# Fitting a helical minibinder to UreE

The site on this target poses a problem of mixed chemistry: leucine, valine and tryptophan side chains lie beside polar groups, charges and exposed loop backbone. A binder has to cover the greasy surface without stranding polar atoms away from water. The target is the urease accessory protein UreE from Pseudomonadota, and the binder is an 87-residue, three-helix design. Every structure here, and every gain, loss or tie, is computed rather than measured.

Target sequence: MRAQSILPAGAWDAAQEIDHVLIDYDRRYRRRILLPTEGGGSVLVDMAQAVRLRDGDGLVLDDGHVVRVCAQPEKLLDIHAHDQASLLRIVWHLGNRHLPVQVHGEHIRIRADHVIEEMVIGLNGHVETVEAPFDPEAGAYAGGHQHQHDDEEDHHHD

Starting binder: GDDDEDEDRLEEKVFNFLTLRRIAMKLFENRLESARKNKDESEEEIKKLEKEFEEIQRMFEAKALYFLRDDGISPEIFLELLDALNQ

Co-folded model of the target and the binder:
């Protein structure tokens, strides 16, 4: 199966779905990748430019059927702090590391990392480990204009 | 070596940094607004809060300059990312 376009969540009919894929955050920004499907097949994502794959997106196959994108739950940290000064320092250190971040309720959510977890605790932050889909902030950087200068060497099969 | 999987994606790194800078700015603005509404907080406490934020602002500014001068992100792209996050 081959997909050359994507319809966002809510823009396609559930009756068109014939299969689905589970993908984690590391596979979210691809121009070309072969994904195993949960139905036992595979789908080649083959786009003109790198695209962000979000939970609920539909990979439109050459025959018009759809393979649904499901964000695979993965290990995340929910971070908060009771005092604002600690939270500001934590946010600075996350930003200095260029981490993708999701705002989830009153918490800051990142991918789990033991070094980052220790840093947050050392700055008087609180962490909770959760298993959930990761949907980091994308803003207008990804919303209207796709990244154009990526190379295709980031797809791998391990 | 380092375990930075997306080091080759300078624009994404700058976007993630600017997102966290925006979060920090919003946290400070909310804290300052709350402090000014609370008549129990003294002018000295408000000045201390402003000084702490100025230190964090300088740290964010130093990192932004590093992206522009050392990592070489295009100033036009940097401004586009800034504008996107302010909307």
């Amino acid at each position: 199966m081959r997909a050359q376009s994507i319809l966002p969540a809510g823009a396609w009919d559930a009756a068109q779905e014939i299969d689905h894929v589970l993908i984690d955050y590391d596979r979210r920004y691809r121009r070309r990748i072969l994904l195993p499907t949960e139905g036992g097949g595979s789908v080649l994502v083959d786009m003109a430019q790198a695209v962000r794959l979000r939970d609920g997106d539909g990979l439109v196959l050459d025959d018009g059927h759809v393979v649904r994108v499901c964000a695979q739950p993965e290990k995340l940290l929910d971070i908060h702090a009771h005092d604002q000064a600690s939270l500001l320092r934590i946010v600075w250190h996350l930003g200095n590391r260029h981490l993708p971040v999701q705002v989830h309720g009153e918490h800051i959510r990142i991918r789990a990392d033991h070094v980052i977890e220790e840093m947050v605790i050392g700055l008087n932050g609180h962490v909770e480990t959760v298993e959930a889909p990761f949907d980091p902030e994308a803003g207008a950087y990804a919303g209207g204009h796709q990244h154009q200068h990526d190379d295709e060497e980031d797809h791998h099969h391990d | 070596g380092d375990d930075d999987e997306d080091e080759d994606r300078l624009e994404e790194k700058v976007f993630n940094f600017l997102t966290l800078r925006r979060i920090a700015m919003k946290l400070f603005e909310n804290r300052l607004e709350s402090a000014r509404k609370n008549k129990d907080e003294s002018e000295e406490e408000i000045k201390k809060l402003e000084k702490e934020f100025e230190e964090i602002q300088r740290m964010f500014e130093a990192k932004a300059l590093y992206f522009l001068r050392d990592d070489g992100i295009s100033p036009e792209i940097f401004l586009e990312l800034l504008d996107a996050l302010n909307q």

Each candidate is built from and compared with the reference, the best design so far. Changes are always in the binder, and the residues they contact belong to the target.

## Ile23Thr + Leu81Met

Ile23, in helix 1, rests against Val91, while Leu81, in helix 3, meets Tyr141. The substitutions sharply reduce predicted affinity. The model cannot place this candidate reliably, so its contacts are unknown. A smaller, more polar residue may suit the valine poorly, but Met81 could also be responsible.

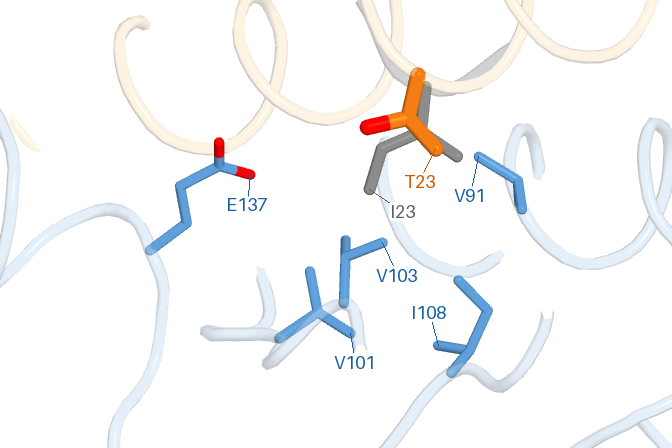
Ile23Thr near Val91, Val101 and Val103, with the old side chain gray, the new one orange and target residues blue. Throughout, dashed lines are the polar contacts of just the one model drawn; only those that persist from model to model count as bonds in the text.

## Thr19Ser + Ala84Thr

Thr19, in helix 1, lies against Val101 and Glu137; Ala84, in helix 3, grazes Ala140 and Tyr141. For this candidate, computed affinity declines. Ser19 only brushes Ala138, and Thr84 finds no lasting partner. The binder shifts, gaining a Lys26 salt bridge to Glu137 but losing hydrogen bonds to Tyr25 and the His98 backbone. Serine may be too small to fill the threonine's space.

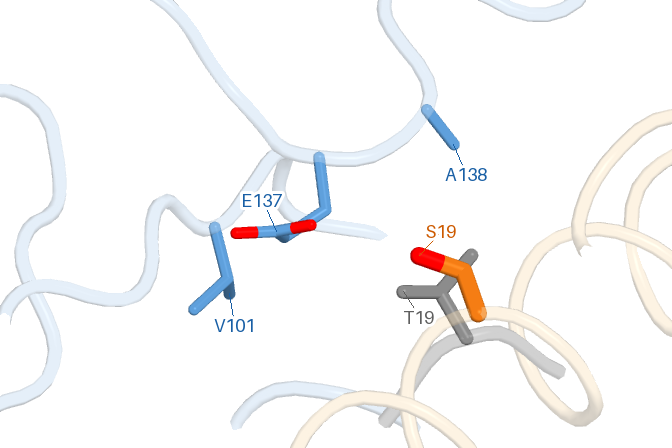
Thr19Ser with target Val101, Glu137 and Ala138.

## Thr19Arg + Leu20Ala

Thr19 contacts Val101 and Glu137, and its neighbour Leu20 sits against Val91, Leu94, Gly95 and Val101. Per the model, the pair probably enhances recognition of the target. Arg19 runs along Pro136 and Glu137, hydrogen-bonding to the latter's backbone, while Ala20 just skims Val91 and Gly95. As the binder resettles, Ile23 reaches Val101, and Met59 and Lys63 gain hydrogen bonds to Trp92 and Asn96. Arginine's reach and the room left by alanine could both contribute. This becomes the reference.

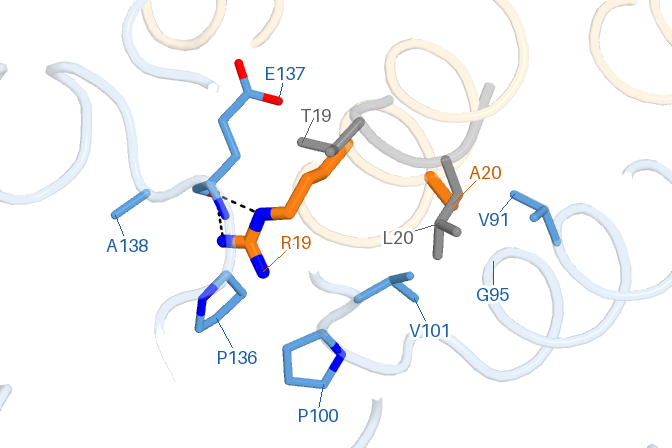
Thr19Arg + Leu20Ala with target Val91, Gly95, Val101, Pro136 and Glu137.

## Ile23Lys + Asn86Asp

Ile23 now lies against Val101 and Val103, whereas Asn86, in helix 3, has no regular partner. With these changes applied, binding is presumably much reduced, and no trustworthy pose emerges. Burying a charge against valines would be costly. Both polar replacements of Ile23 fare badly, which suggests a need for hydrocarbon here, though neither is tested alone.

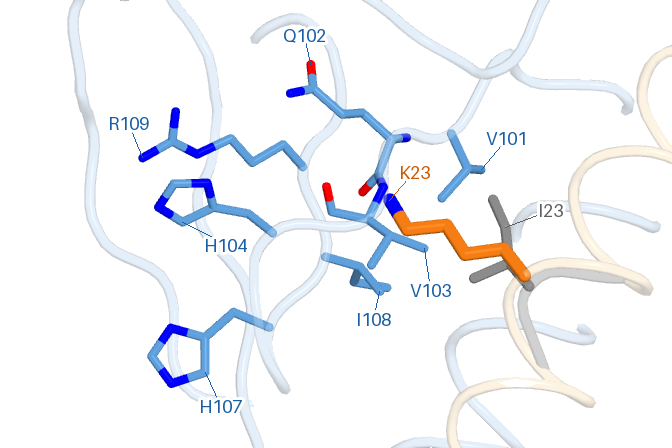
Ile23Lys, laid onto the earlier design's pose, near target Val101, Val103 and Ile108.

## Lys13Arg + Arg19Lys

In helix 1, Lys13 leans on His98, and Arg19 engages Pro136 and Glu137. Set against the reference, this candidate is a weaker predicted binder. Arg13 keeps the histidine contact, but Lys19 makes only a hydrogen bond to the Pro136 backbone. Positive charge alone seems insufficient: lysine lacks the flat guanidinium group that can lie along a loop.

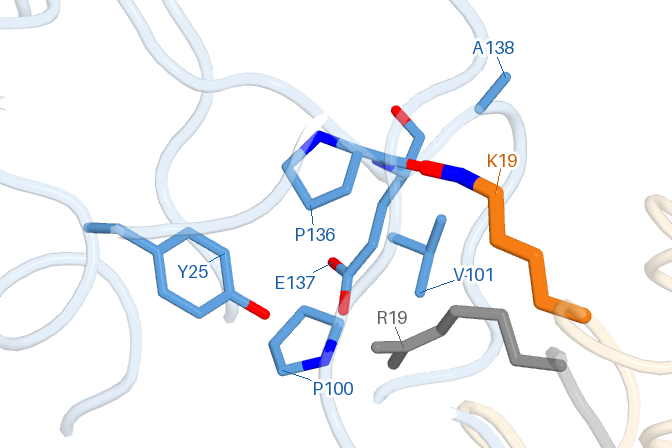
Arg19Lys with target Pro136, Glu137 and Ala138.

## Phe28Leu + Glu55Asp

Phe28, in helix 1, touches Leu88, and Glu55, in helix 2, forms a salt bridge with Arg89. Under these changes, the modelled interaction is disfavoured. Leu28 still reaches Leu88, but Asp55 loses its partner. Being one methylene shorter probably leaves the carboxylate out of range, although the smaller residue at 28 may also matter.

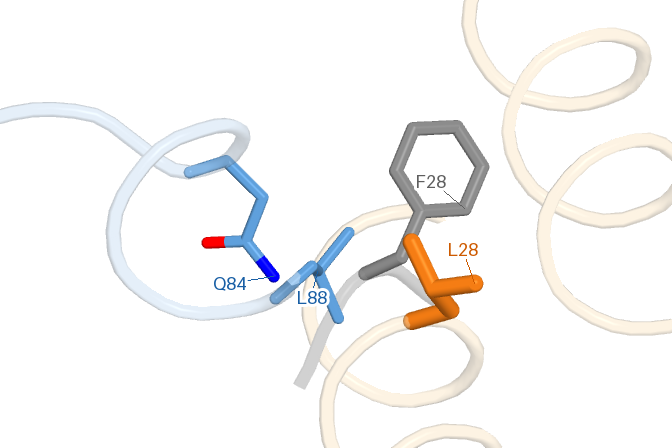
Phe28Leu with target Gln84 and Leu88.

## Asp6Ala + Lys26Leu

Both positions are in helix 1, where Asp6 makes no sustained contact and Lys26 pairs with Glu137. The substitutions enhance predicted affinity. Ala6 stays clear of the target, while Leu26 settles against Val103. In the shifted pose, Leu49 and Glu52 hydrogen-bond to Gln84, Phe67 meets His98, and Arg31 slips away from Gln84. Extra nonpolar cover plausibly outweighs the lost salt bridge, though alanine may also stabilize the helix. Both changes enter the reference.

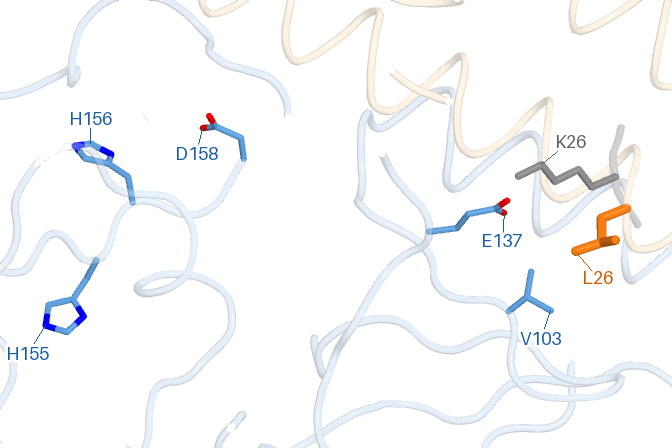
Lys26Leu with target Val103 and Glu137.

## Ala20Ser + Leu85Ile

Ala20 skims Val91 and Gly95, and Leu85, in helix 3, grazes Gly139. For this candidate, computed affinity declines steeply. Both new residues make similarly faint contacts, but the binder moves: Lys13 and Asn16 lose their hold on His98, despite new hydrogen bonds from Glu12 and Arg19. A hydroxyl may be unwelcome beside Val91, though such light contacts hardly explain so large a drop.

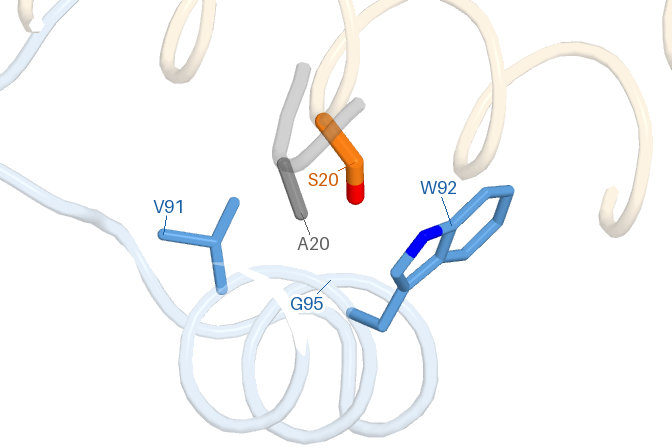
Ala20Ser with target Val91, Trp92 and Gly95.

## Asp8Gln + Arg31Asn

At opposite ends of helix 1, Asp8 has no stable partner and Arg31 only brushes Gln84. Per the model, the pair probably leaves recognition intact. Gln8 grazes Tyr29 and Asn31 hydrogen-bonds to Gln84, while Leu26 loses Val103. These small gains and losses may cancel, and the reference stands.

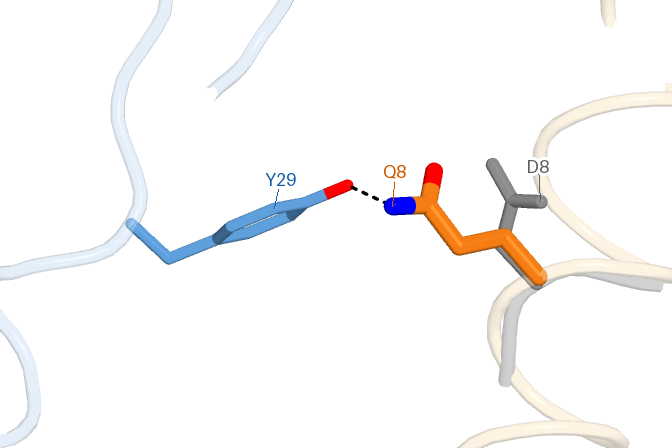
Asp8Gln near target Tyr29, with the old binder laid onto the new pose.

## Arg19Tyr + Ala84Asn

Arg19 holds Pro136 and Glu137, although it lies near the like charge of the target's Arg52; Ala84 just reaches Gly139. With these changes applied, binding is presumably reduced. Tyr19 spreads over Pro100, Val101, Glu137, Gly139 and Ala140 and bonds to the Val101 and Glu137 backbone, while Asn84 grazes Ala142. However, Lys13 loses His98, and Asn16 trades its bond to the His98 backbone for one to Gly95. The ring apparently gains its local fit at the expense of its neighbours.

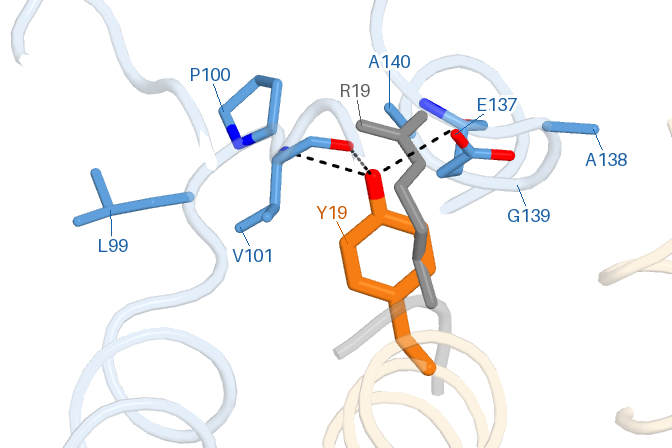
Arg19Tyr with target Pro100, Val101, Glu137, Gly139 and Ala140.

## Arg19Tyr + Ala24Phe

The same replacement of Arg19, beside Pro136 and Glu137, now accompanies a change at Ala24, which lightly touches Leu88 and Val91. Against the reference, this is a far weaker predicted binder. Tyr19 repeats its contacts, Phe24 meets Leu87 and Leu88, and the same His98 interactions disappear. That recurrence points to the tyrosine, while the deeper drop suggests that phenylalanine crowds the target helix.

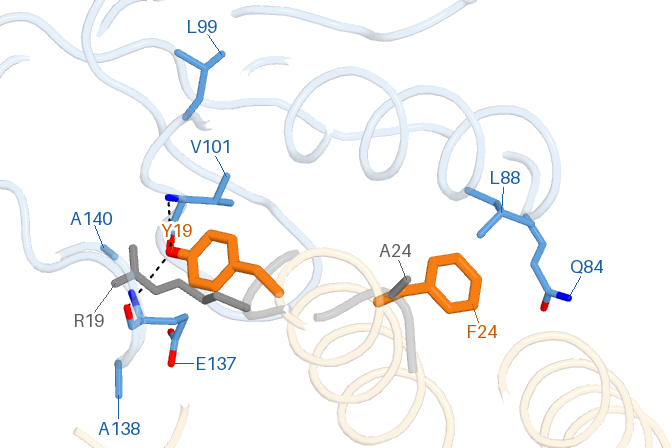
Arg19Tyr + Ala24Phe with target Leu88, Val101, Glu137 and Ala140.

## Lys13Asn + Arg31Trp

Lys13 rests on His98, and Arg31 makes only glancing contact with Gln84. Under these changes, the modelled interaction is favoured. Asn13 adds a hydrogen bond to His98, and Trp31 lies against Gln84. Ala24 and Phe28 close onto Val91 and Leu88, and the Leu27 backbone bonds to Gln84, although Leu26 leaves Val103 and Leu49 loses its hydrogen bond. A short amide and a broad ring may together seat helix 1 better. This is the new reference.

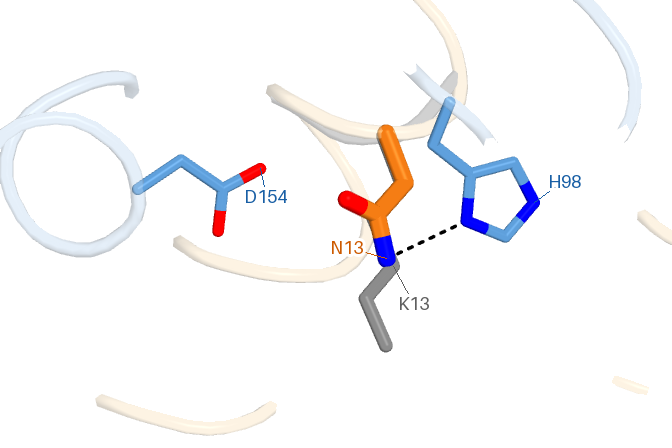
Lys13Asn near target His98, with the old binder laid onto the new pose.

## Met59Leu + Arg69Lys

In helix 2, Met59 lies against Trp92, while Arg69 has no persistent contact. The substitutions are neutral with respect to predicted affinity. Leu59 keeps the tryptophan contact and Lys69 remains unengaged, so the indole appears to accept either nonpolar side chain. Neither change is kept.

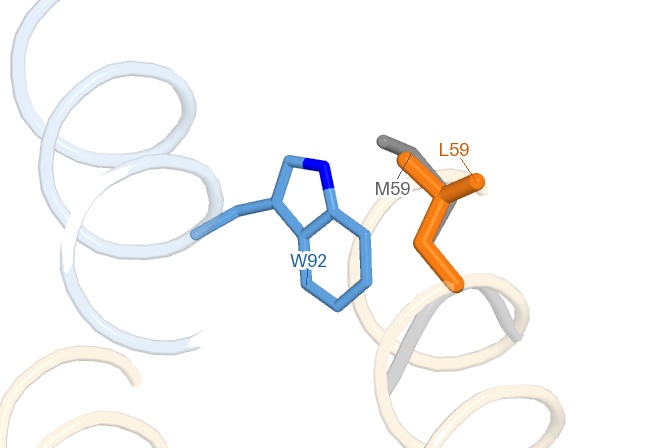
Met59Leu against target Trp92, with the old binder laid onto the new pose.

## Arg19Trp + Trp31Ser

Arg19 now forms a salt bridge with Glu137 and touches Pro136 and Ala140; Trp31 covers Gln84. For this candidate, computed affinity declines. Trp19 contacts the same residues and bonds to the Val101 and Pro136 backbone, but cannot pair charges. Ser31 hydrogen-bonds to Gln84, while the links from Ala24 to Val91, Leu27 to Gln84 and Glu55 to Arg89 vanish. Lost charge pairing and lost cover could each account for the result.

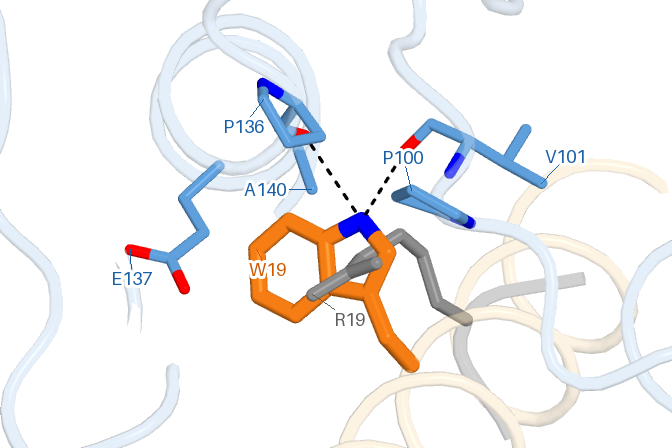
Arg19Trp with target Val101, Pro136, Glu137 and Ala140.

## Met59Leu + Ala84Glu

Met59 sits against Trp92, and Ala84 grazes Tyr141 and His145. Per the model, the pair probably leaves recognition intact. Leu59 again holds the tryptophan, and Glu84 finds no steady partner, perhaps because it stays in solvent. The reference is unchanged.

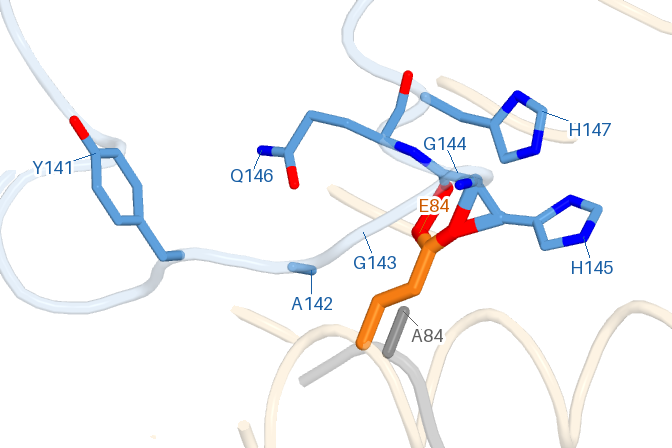
Ala84Glu near target Tyr141 and His145.

## Thr19Arg + Leu20Ala + Asp6Ala + Lys26Leu + Lys13Asn + Arg31Trp

The best design overall carries these changes. It is predicted to bind far better than the start, and its interface is modelled with confidence.

Final binder: GDDDEAEDRLEENVFNFLRARRIAMLLFENWLESARKNKDESEEEIKKLEKEFEEIQRMFEAKALYFLRDDGISPEIFLELLDALNQ

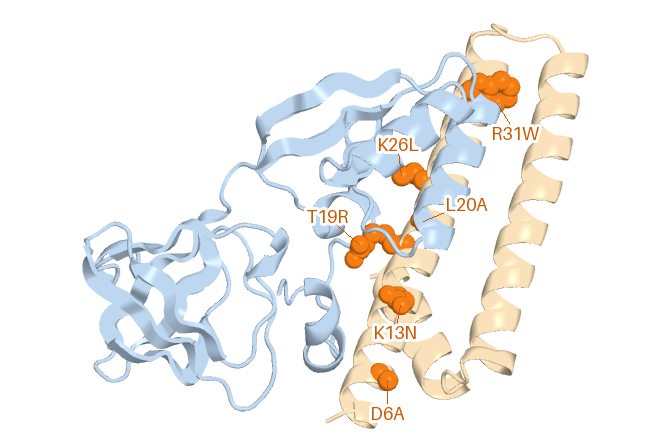
The final complex, with the target pale blue, the binder pale orange and side chains that differ from the start as orange spheres.

## What this target wants

Since every change comes paired with another, these preferences are inferences. The predictions favour a nonpolar centre on binder helix 1: Ile23 against the target's Val91, Val101 and Val103, Leu27 and Phe28 against Leu87 and Leu88, and small alanines at 20 and 24. They also favour leucine at 26, though its contact does not persist, and a broad ring at 31 over Gln84.

Around that centre, they favour well-placed polar groups. The binder's Asn13, Asn16 and Lys63 hydrogen-bond to His98, Arg19 pairs with Glu137, and Glu52 and Glu55 pair with Arg89. The target's Trp92 takes nonpolar cover from Phe60 and either methionine or leucine at 59, while Tyr141 is met by Phe15 and Leu85.

The predictions argue against polar residues at 20 or 23, bulk at 24, a shorter acid at 55, and serine, lysine or aromatic rings in place of Arg19. Additional contacts do not appear to pay when they pull the binder off His98.